# Side-chain edits in a minibinder against the RecR Toprim domain

Target, the Toprim domain of recombination protein RecR from Anaplasma marginale: SIICVVEELGDLWAFERGRIYSGVYHVLGGALSALSGIGPEDLNLGGIVDRIRTHGVKEVIVATSNDMDGQVTCHYIAQMVKGTDAKVTRLACGIP

Starting binder, 81 residues: NRLLNYAFAFVDLLVGVEHGEATKKDIEDFRTSYEADIPAIAAEYPIDSPENLRKLKRRLQKALDKHYRFLMDAYDAKQAQ

Predicted complex (target, then binder):
Amino acid sequence: SIICVVEELGDLWAFERGRIYSGVYHVLGGALSALSGIGPEDLNLGGIVDRIRTHGVKEVIVATSNDMDGQVTCHYIAQMVKGTDAKVTRLACGIP
Amino acid sequence: NRLLNYAFAFVDLLVGVEHGEATKKDIEDFRTSYEADIPAIAAEYPIDSPENLRKLKRRLQKALDKHYRFLMDAYDAKQAQ
């Protein structure tokens, strides 16, 4: 099974509208931001590993933005997932 | 971009703390390094007034303080395992 990590609910709805993905989503509620001081404690990051293990997830698609904050966020998610059997795939944001 | 480098460093340090590989000294060195570099970080932004420069530096300091607290909390939590 597969889980798709998105920053905001709007991203989820864009994926649903495009009908290109029919799996499970994990909504972060934002992105890590060094300038704004948004850290892991401000985001729904802590549950990802538990969901992967509980639901036997084999792939995590990271669909965070391509800007600086999205890159850092993707990096952290990839590091968290390394402790599991799942592989990480980064998806470029901006799907038509 | 200096701030982006610190953002990646923060993540790598946090992962190291969570894995029991980072020390308190590593966290203090991160804080000291970032804090000392705030003027250089701020200089990368197009700031049009001394007041806006002070505001940017204060914002950077607040973000650093928050990251530091989170790193220390993570360190303490790891020690308690």

## The site

One side of the target site ran from an exposed loop, Leu32 to Gly39, into helical Pro40, Glu41 and Asp42. The other was a helix face from Met68 to Met80. Binder helix 1 lay along that face and reached the loop, while helix 3 met the loop and the acidic residues beyond it.

All structures and binding outcomes here were computed, not measured, and may be mistaken. Each candidate was compared with the parent sequence, the best design up to that point. Edits always refer to the binder.

## Around the target loop and its acidic neighbours

The edit p.Leu3Ile changed a helix 1 leucine that rested against target Ala34 and Leu35. Predicted effect: strongly unfavourable for binding. No reliable bound arrangement emerged. Isoleucine is as large as leucine but branches nearer the backbone, so shape probably mattered.

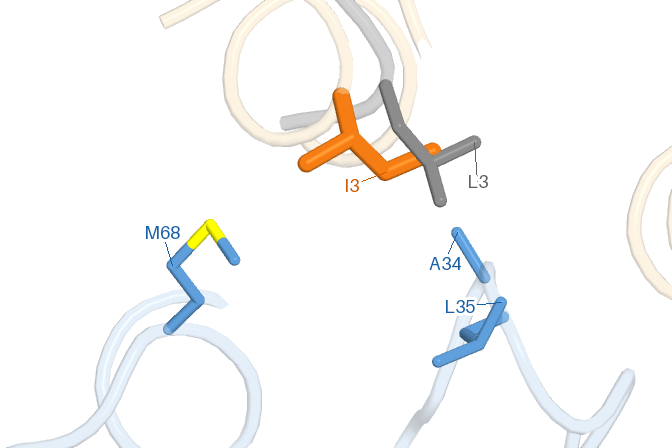
The p.Leu3Ile edit, old side chain gray and new one orange, with target Ala34, Leu35 and Met68 in blue. Here and below, any dashes link polar atoms that lie close in one sampled model; the text counts only contacts that most of the models share.

In helix 3, p.Leu60Phe replaced a leucine that only grazed target Leu35. The modelled complex was likely looser than with the parent sequence. The ring settled against Leu35, and binder Leu3 and His67 gained contacts, but binder Phe8 left target Val72 and binder Glu18 and Arg59 lost hydrogen bonds. The extra bulk may have shifted the whole interface.

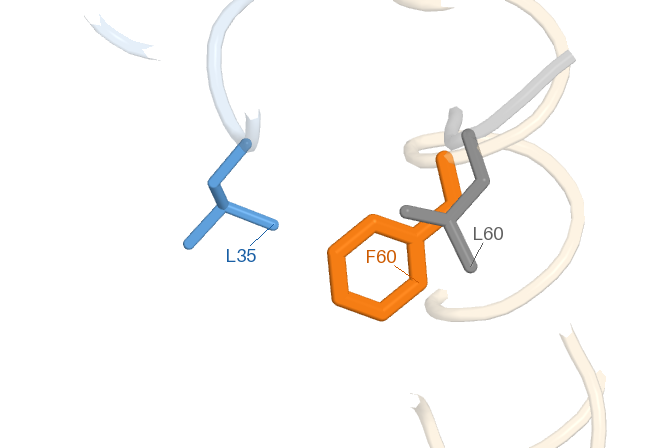
The p.Leu60Phe edit beside target Leu35.

With p.Phe70Val, helix 3 gave up a ring that covered target Pro40 and Glu41. This left the binder's predicted hold far looser. The candidate could not be placed with confidence, perhaps because valine was too short to reach the proline.

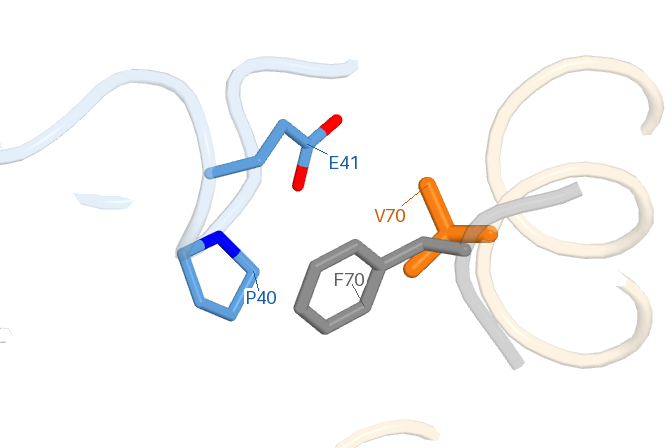
The p.Phe70Val edit with target Pro40 and Glu41.

The edit p.Phe70Asn exchanged the same ring over target Pro40 and Glu41 for a small amide. The computed reading was a probable large loss in affinity. Again there was no dependable pose. Nonpolar and polar replacements had fared alike, suggesting a need for the broad aromatic face, a common partner for proline.

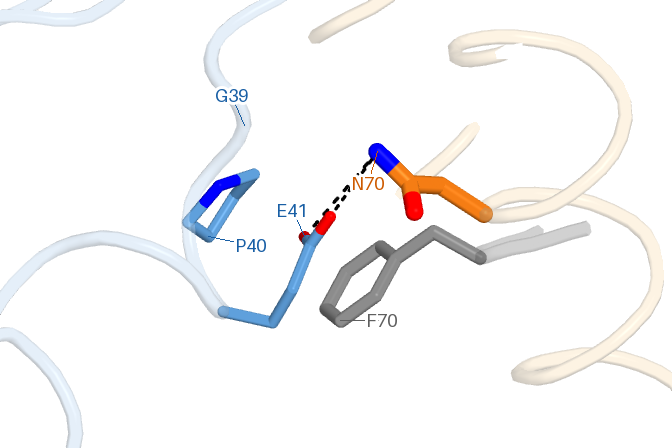
The p.Phe70Asn edit with target Gly39, Pro40 and Glu41.

In p.Leu56Lys, a charge replaced a helix 3 leucine at the edge of target Leu35. Under this variant, interaction was expected to be strongly disfavoured. The binder's position became uncertain. So faint an original contact hardly explains this, though lysine may have disturbed the binder's own hydrophobic packing.

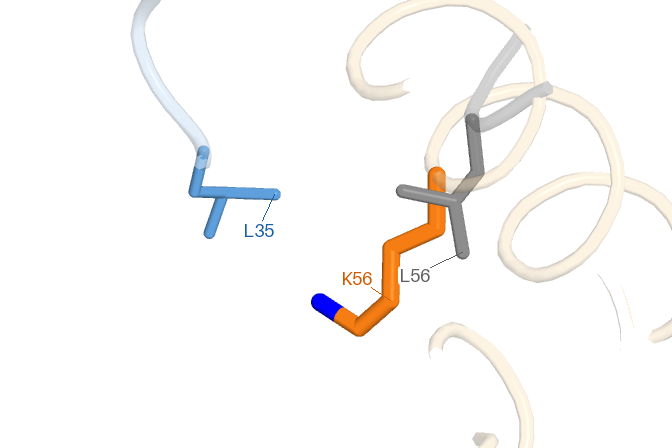
The p.Leu56Lys edit near target Leu35.

The edit p.Lys66Arg altered a helix 3 lysine that lay against target Gly37 and Glu41, hydrogen-bonded to the Gly37 backbone and formed salt bridges with Glu41 and Asp42. Its computed effect on binding was highly unfavourable. No convincing complex formed despite the retained charge, so the wider guanidinium group may have fitted poorly.

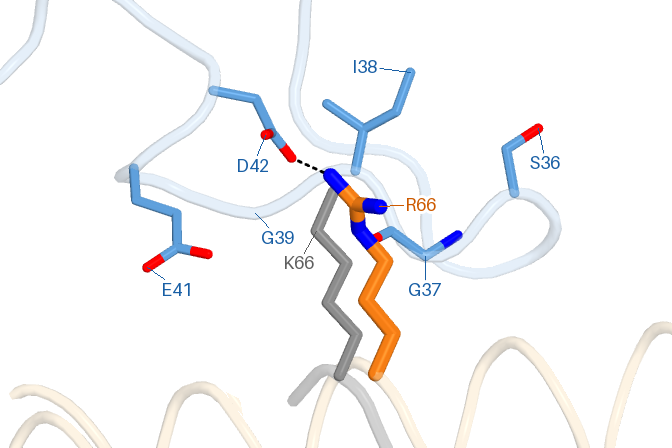
The p.Lys66Arg edit with target Ser36 to Gly39, Glu41 and Asp42.

Also in helix 3, p.Lys62Ile replaced a lysine with no lasting target contact. The complex was predicted to be looser than with the parent sequence. Isoleucine made no steady contact either, leaving the result unexplained by the interface.

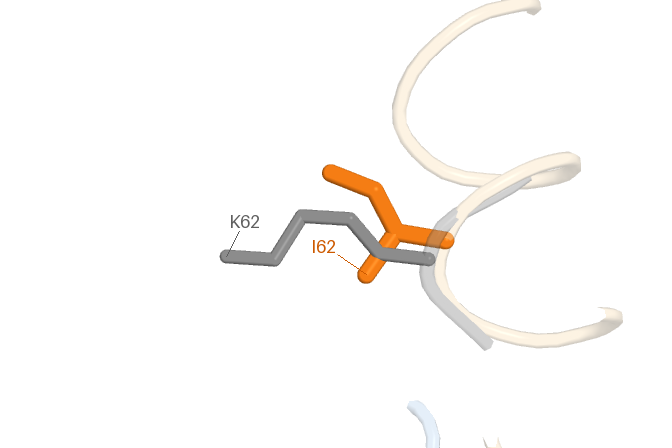
The p.Lys62Ile edit, with no target residue near enough to draw.

The edit p.Arg59Glu reversed the charge of a helix 3 arginine that leaned on target Leu35 and hydrogen-bonded to its backbone and to Ser36. It left the modelled grip much weaker. No trustworthy pose remained. Glutamate cannot donate hydrogen bonds as arginine does, and the target's acidic patch may have repelled it.

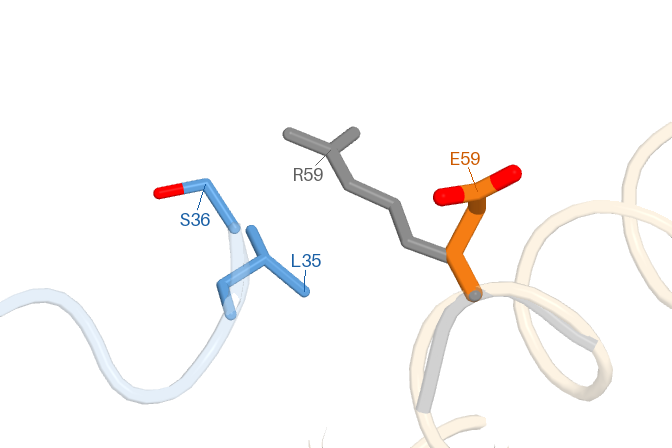
The p.Arg59Glu edit with target Leu35 and Ser36.

## The helix face at target Tyr76

In helix 1, p.Val15Phe enlarged a valine that touched target Tyr76 and Gln79. The prediction read as a probable gain in affinity, and this candidate became the parent sequence. Phenylalanine kept those partners and reached target Met80, plausibly burying more nonpolar surface. Binder Asp12 gained a hydrogen bond to target Gln79, while those from binder Glu18 to target Tyr76 and binder Arg59 to target Ser36 disappeared.

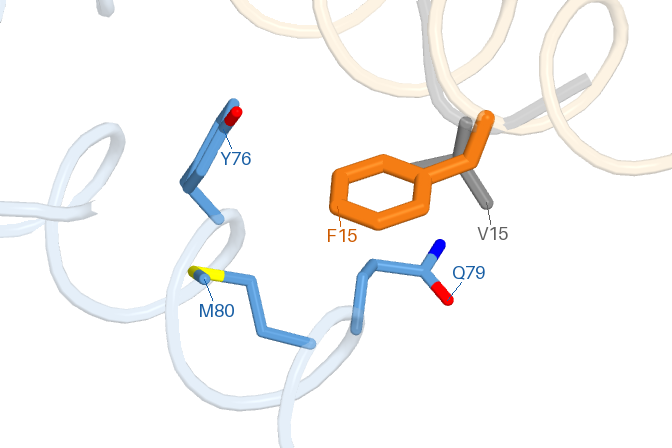
The p.Val15Phe edit with target Tyr76, Gln79 and Met80.

A helical turn away, p.Val11Phe replaced a valine seated against target His75 and Tyr76. With this variant, binding was predicted to be heavily disfavoured. The binder had no well-defined placement. This more central position probably lacked room for a ring.

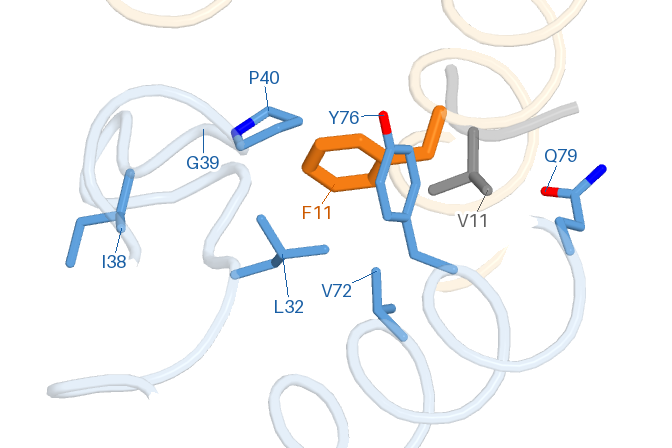
The p.Val11Phe edit among target residues including Ile38, Pro40, Val72 and Tyr76.

## Across the loop, acidic patch and helix face

The edit p.Lys66Arg recurred in the Phe15 background, where the lysine still engaged target Gly37, Glu41 and Asp42. Modelled effect: unfavourable for binding. This time arginine reproduced the packing, backbone hydrogen bond and salt bridges, so the contacts did not account for the preference for lysine.

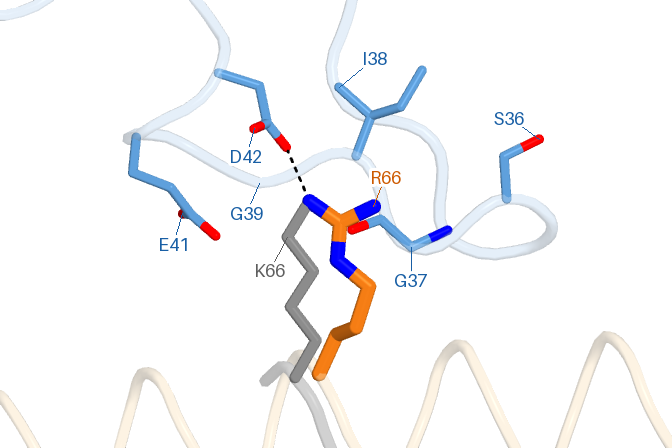
The p.Lys66Arg edit near target residues including Gly37, Glu41 and Asp42.

The edit p.Leu3Val shortened a leucine that by then touched target Met68 as well as Ala34 and Leu35. The computed complex was likely looser than that of the parent sequence. Valine merely brushed Ala34, apparently lacking the reach to span loop and helix.

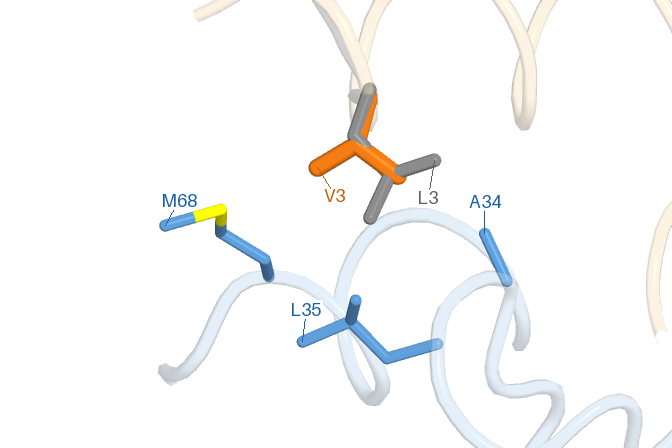
The p.Leu3Val edit with target Ala34, Leu35 and Met68.

With p.Phe15Gln, a polar side chain replaced the ring lying on target Tyr76, Gln79 and Met80. The binder's expected hold became far looser. No bound arrangement was convincing. Since valine had also supported a complex, this patch seemed to prefer a nonpolar partner.

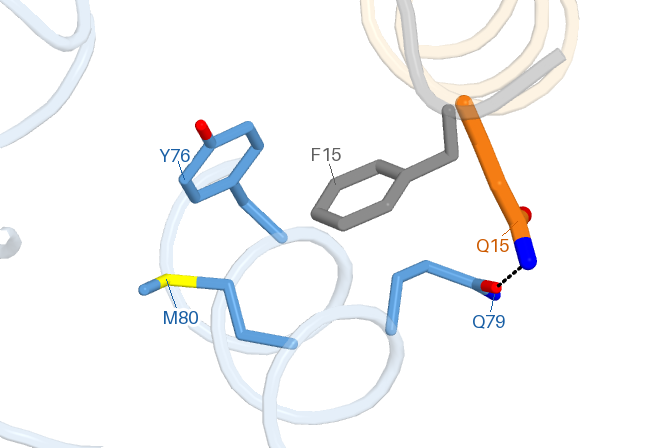
The p.Phe15Gln edit with target Tyr76, Gln79 and Met80.

## Around target Leu35

The edit p.Leu3Phe put a ring where leucine met target Ala34, Leu35 and Met68. The modelling pointed to a probable steep loss in affinity. The binder could not be positioned reliably. Together with isoleucine and valine, this suggested a space matched to leucine in both length and shape.

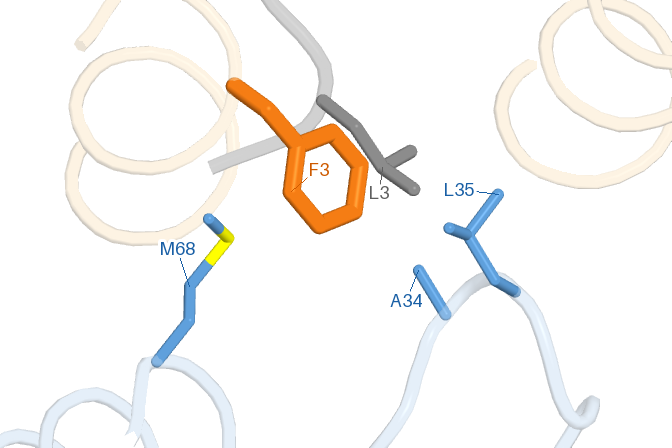
The p.Leu3Phe edit with target Ala34, Leu35 and Met68.

The edit p.Arg59Lys replaced an arginine that, in this parent sequence, only skimmed target Leu35 and Ser36. Under this variant, interaction was predicted to be favoured, and the edit was carried forward. Lysine lay against Leu35. Its flexible methylene chain may have fitted the leucine better while preserving the positive charge.

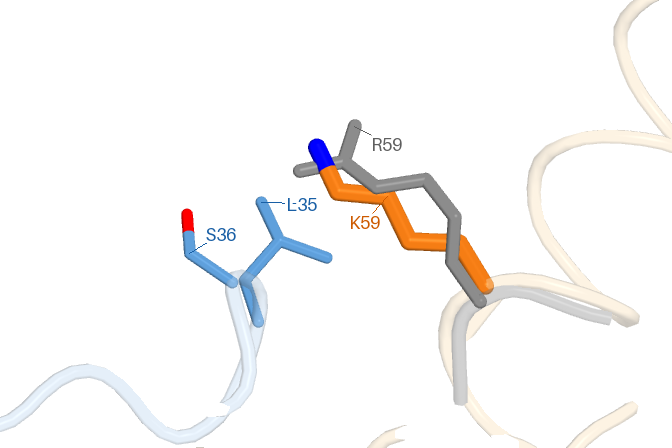
The p.Arg59Lys edit with target Leu35 and Ser36.

In a binder loop, p.Tyr45Phe removed the hydroxyl from a ring resting on target Leu35. Expected effect: about neutral for binding, so Tyr45 stayed. Phenylalanine made the same contact, implying that the hydroxyl contributed little.

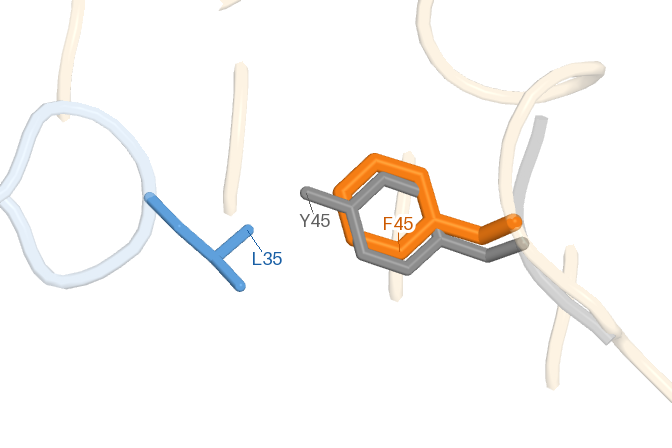
The p.Tyr45Phe edit beside target Leu35.

## Target Tyr76 and the acidic patch

In helix 1, p.Leu14Thr put a smaller, more polar residue in place of a leucine that contacted target Tyr76. It left the predicted hold tighter, and the edit joined the parent sequence. Threonine scarcely reached Tyr76, so no new contact explained the gain. Relief of crowding beside binder Phe15 is one possibility.

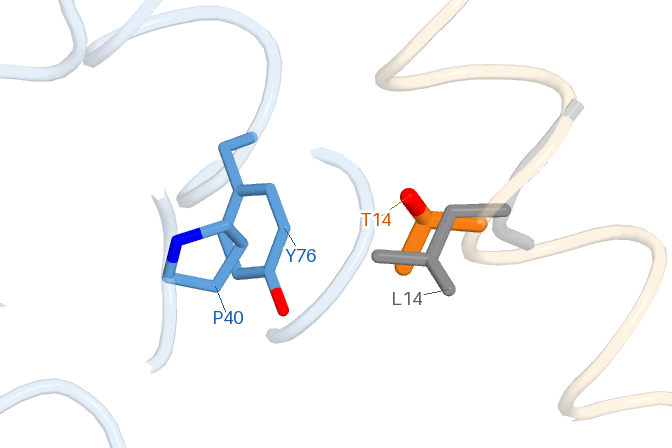
The p.Leu14Thr edit with target Pro40 and Tyr76.

The edit p.Phe15Tyr added a hydroxyl to the ring spanning target Tyr76, Gln79 and Met80. The computed verdict was probably a loss in affinity. Tyrosine retained only Gln79. Its hydroxyl, costly to bury, may have drawn the ring away from the nonpolar surface.

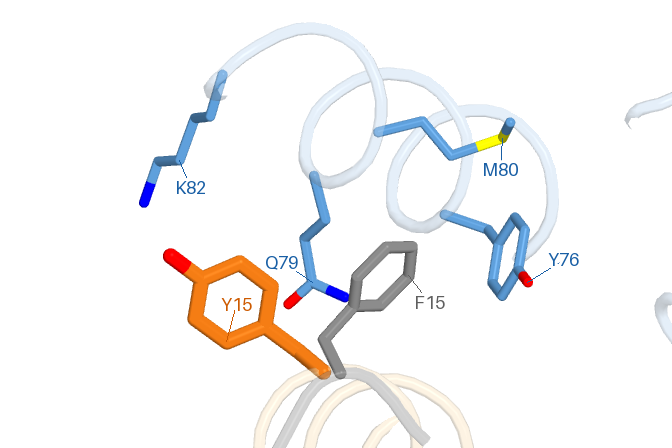
The p.Phe15Tyr edit with target Tyr76, Gln79, Met80 and Lys82.

The edit p.Lys66Met removed the amino group that bonded to the target's Gly37 backbone and paired with Glu41 and Asp42. In this variant, the modelled interaction was disfavoured. Methionine simply rested on Gly37. Elsewhere, binder Leu3 gained contact with target Met68 and binder Phe8 lost target Val72. The missing polar bonds were the likeliest cause.

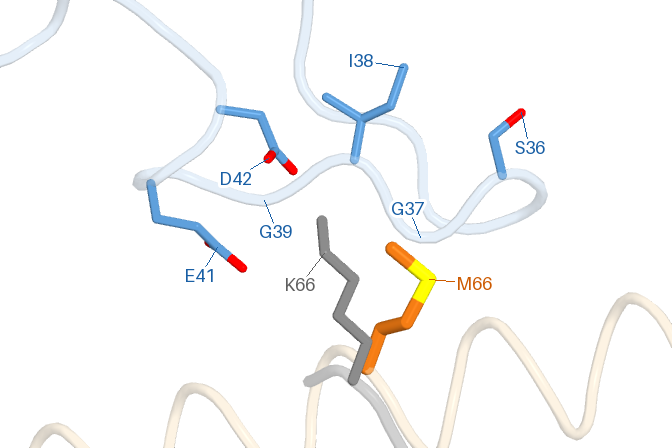
The p.Lys66Met edit with target Ser36 to Gly39, Glu41 and Asp42.

## The whole interface

The best design was p.Leu14Thr/p.Val15Phe/p.Arg59Lys, predicted to bind far better than the starting binder through a confidently modelled interface.

Its sequence: NRLLNYAFAFVDLTFGVEHGEATKKDIEDFRTSYEADIPAIAAEYPIDSPENLRKLKRKLQKALDKHYRFLMDAYDAKQAQ

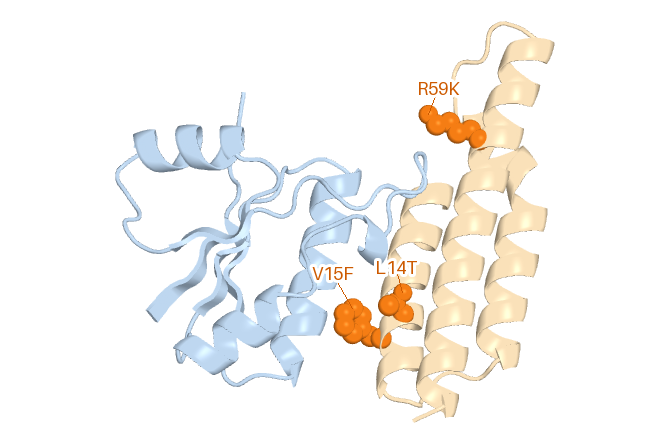
The final complex, target pale blue and binder pale orange, with side chains that differ from the start as orange spheres.

Along the target helix, the predictions favoured phenylalanine at binder position 15, covering Tyr76, Gln79 and Met80, beside a compact valine at 11 and threonine at 14. Binder Leu4, Ala7, Phe8, Phe10, Asp12 and His67 also contacted the target but were never varied.

Around target Leu35, they favoured leucines at binder positions 3, 56 and 60, lysine at 59, and either tyrosine or phenylalanine at 45. Target Gly37, Glu41 and Asp42 were best served by binder Lys66, and target Pro40 by the ring of binder Phe70.

In the binder, the predictions argued against extra bulk at 3, 11 or 60, branching near the backbone at 3, polar groups at 15, smaller residues at 70 and isoleucine at 62. They also disfavoured a positive charge at 56, a negative one at 59, and either arginine or methionine at 66.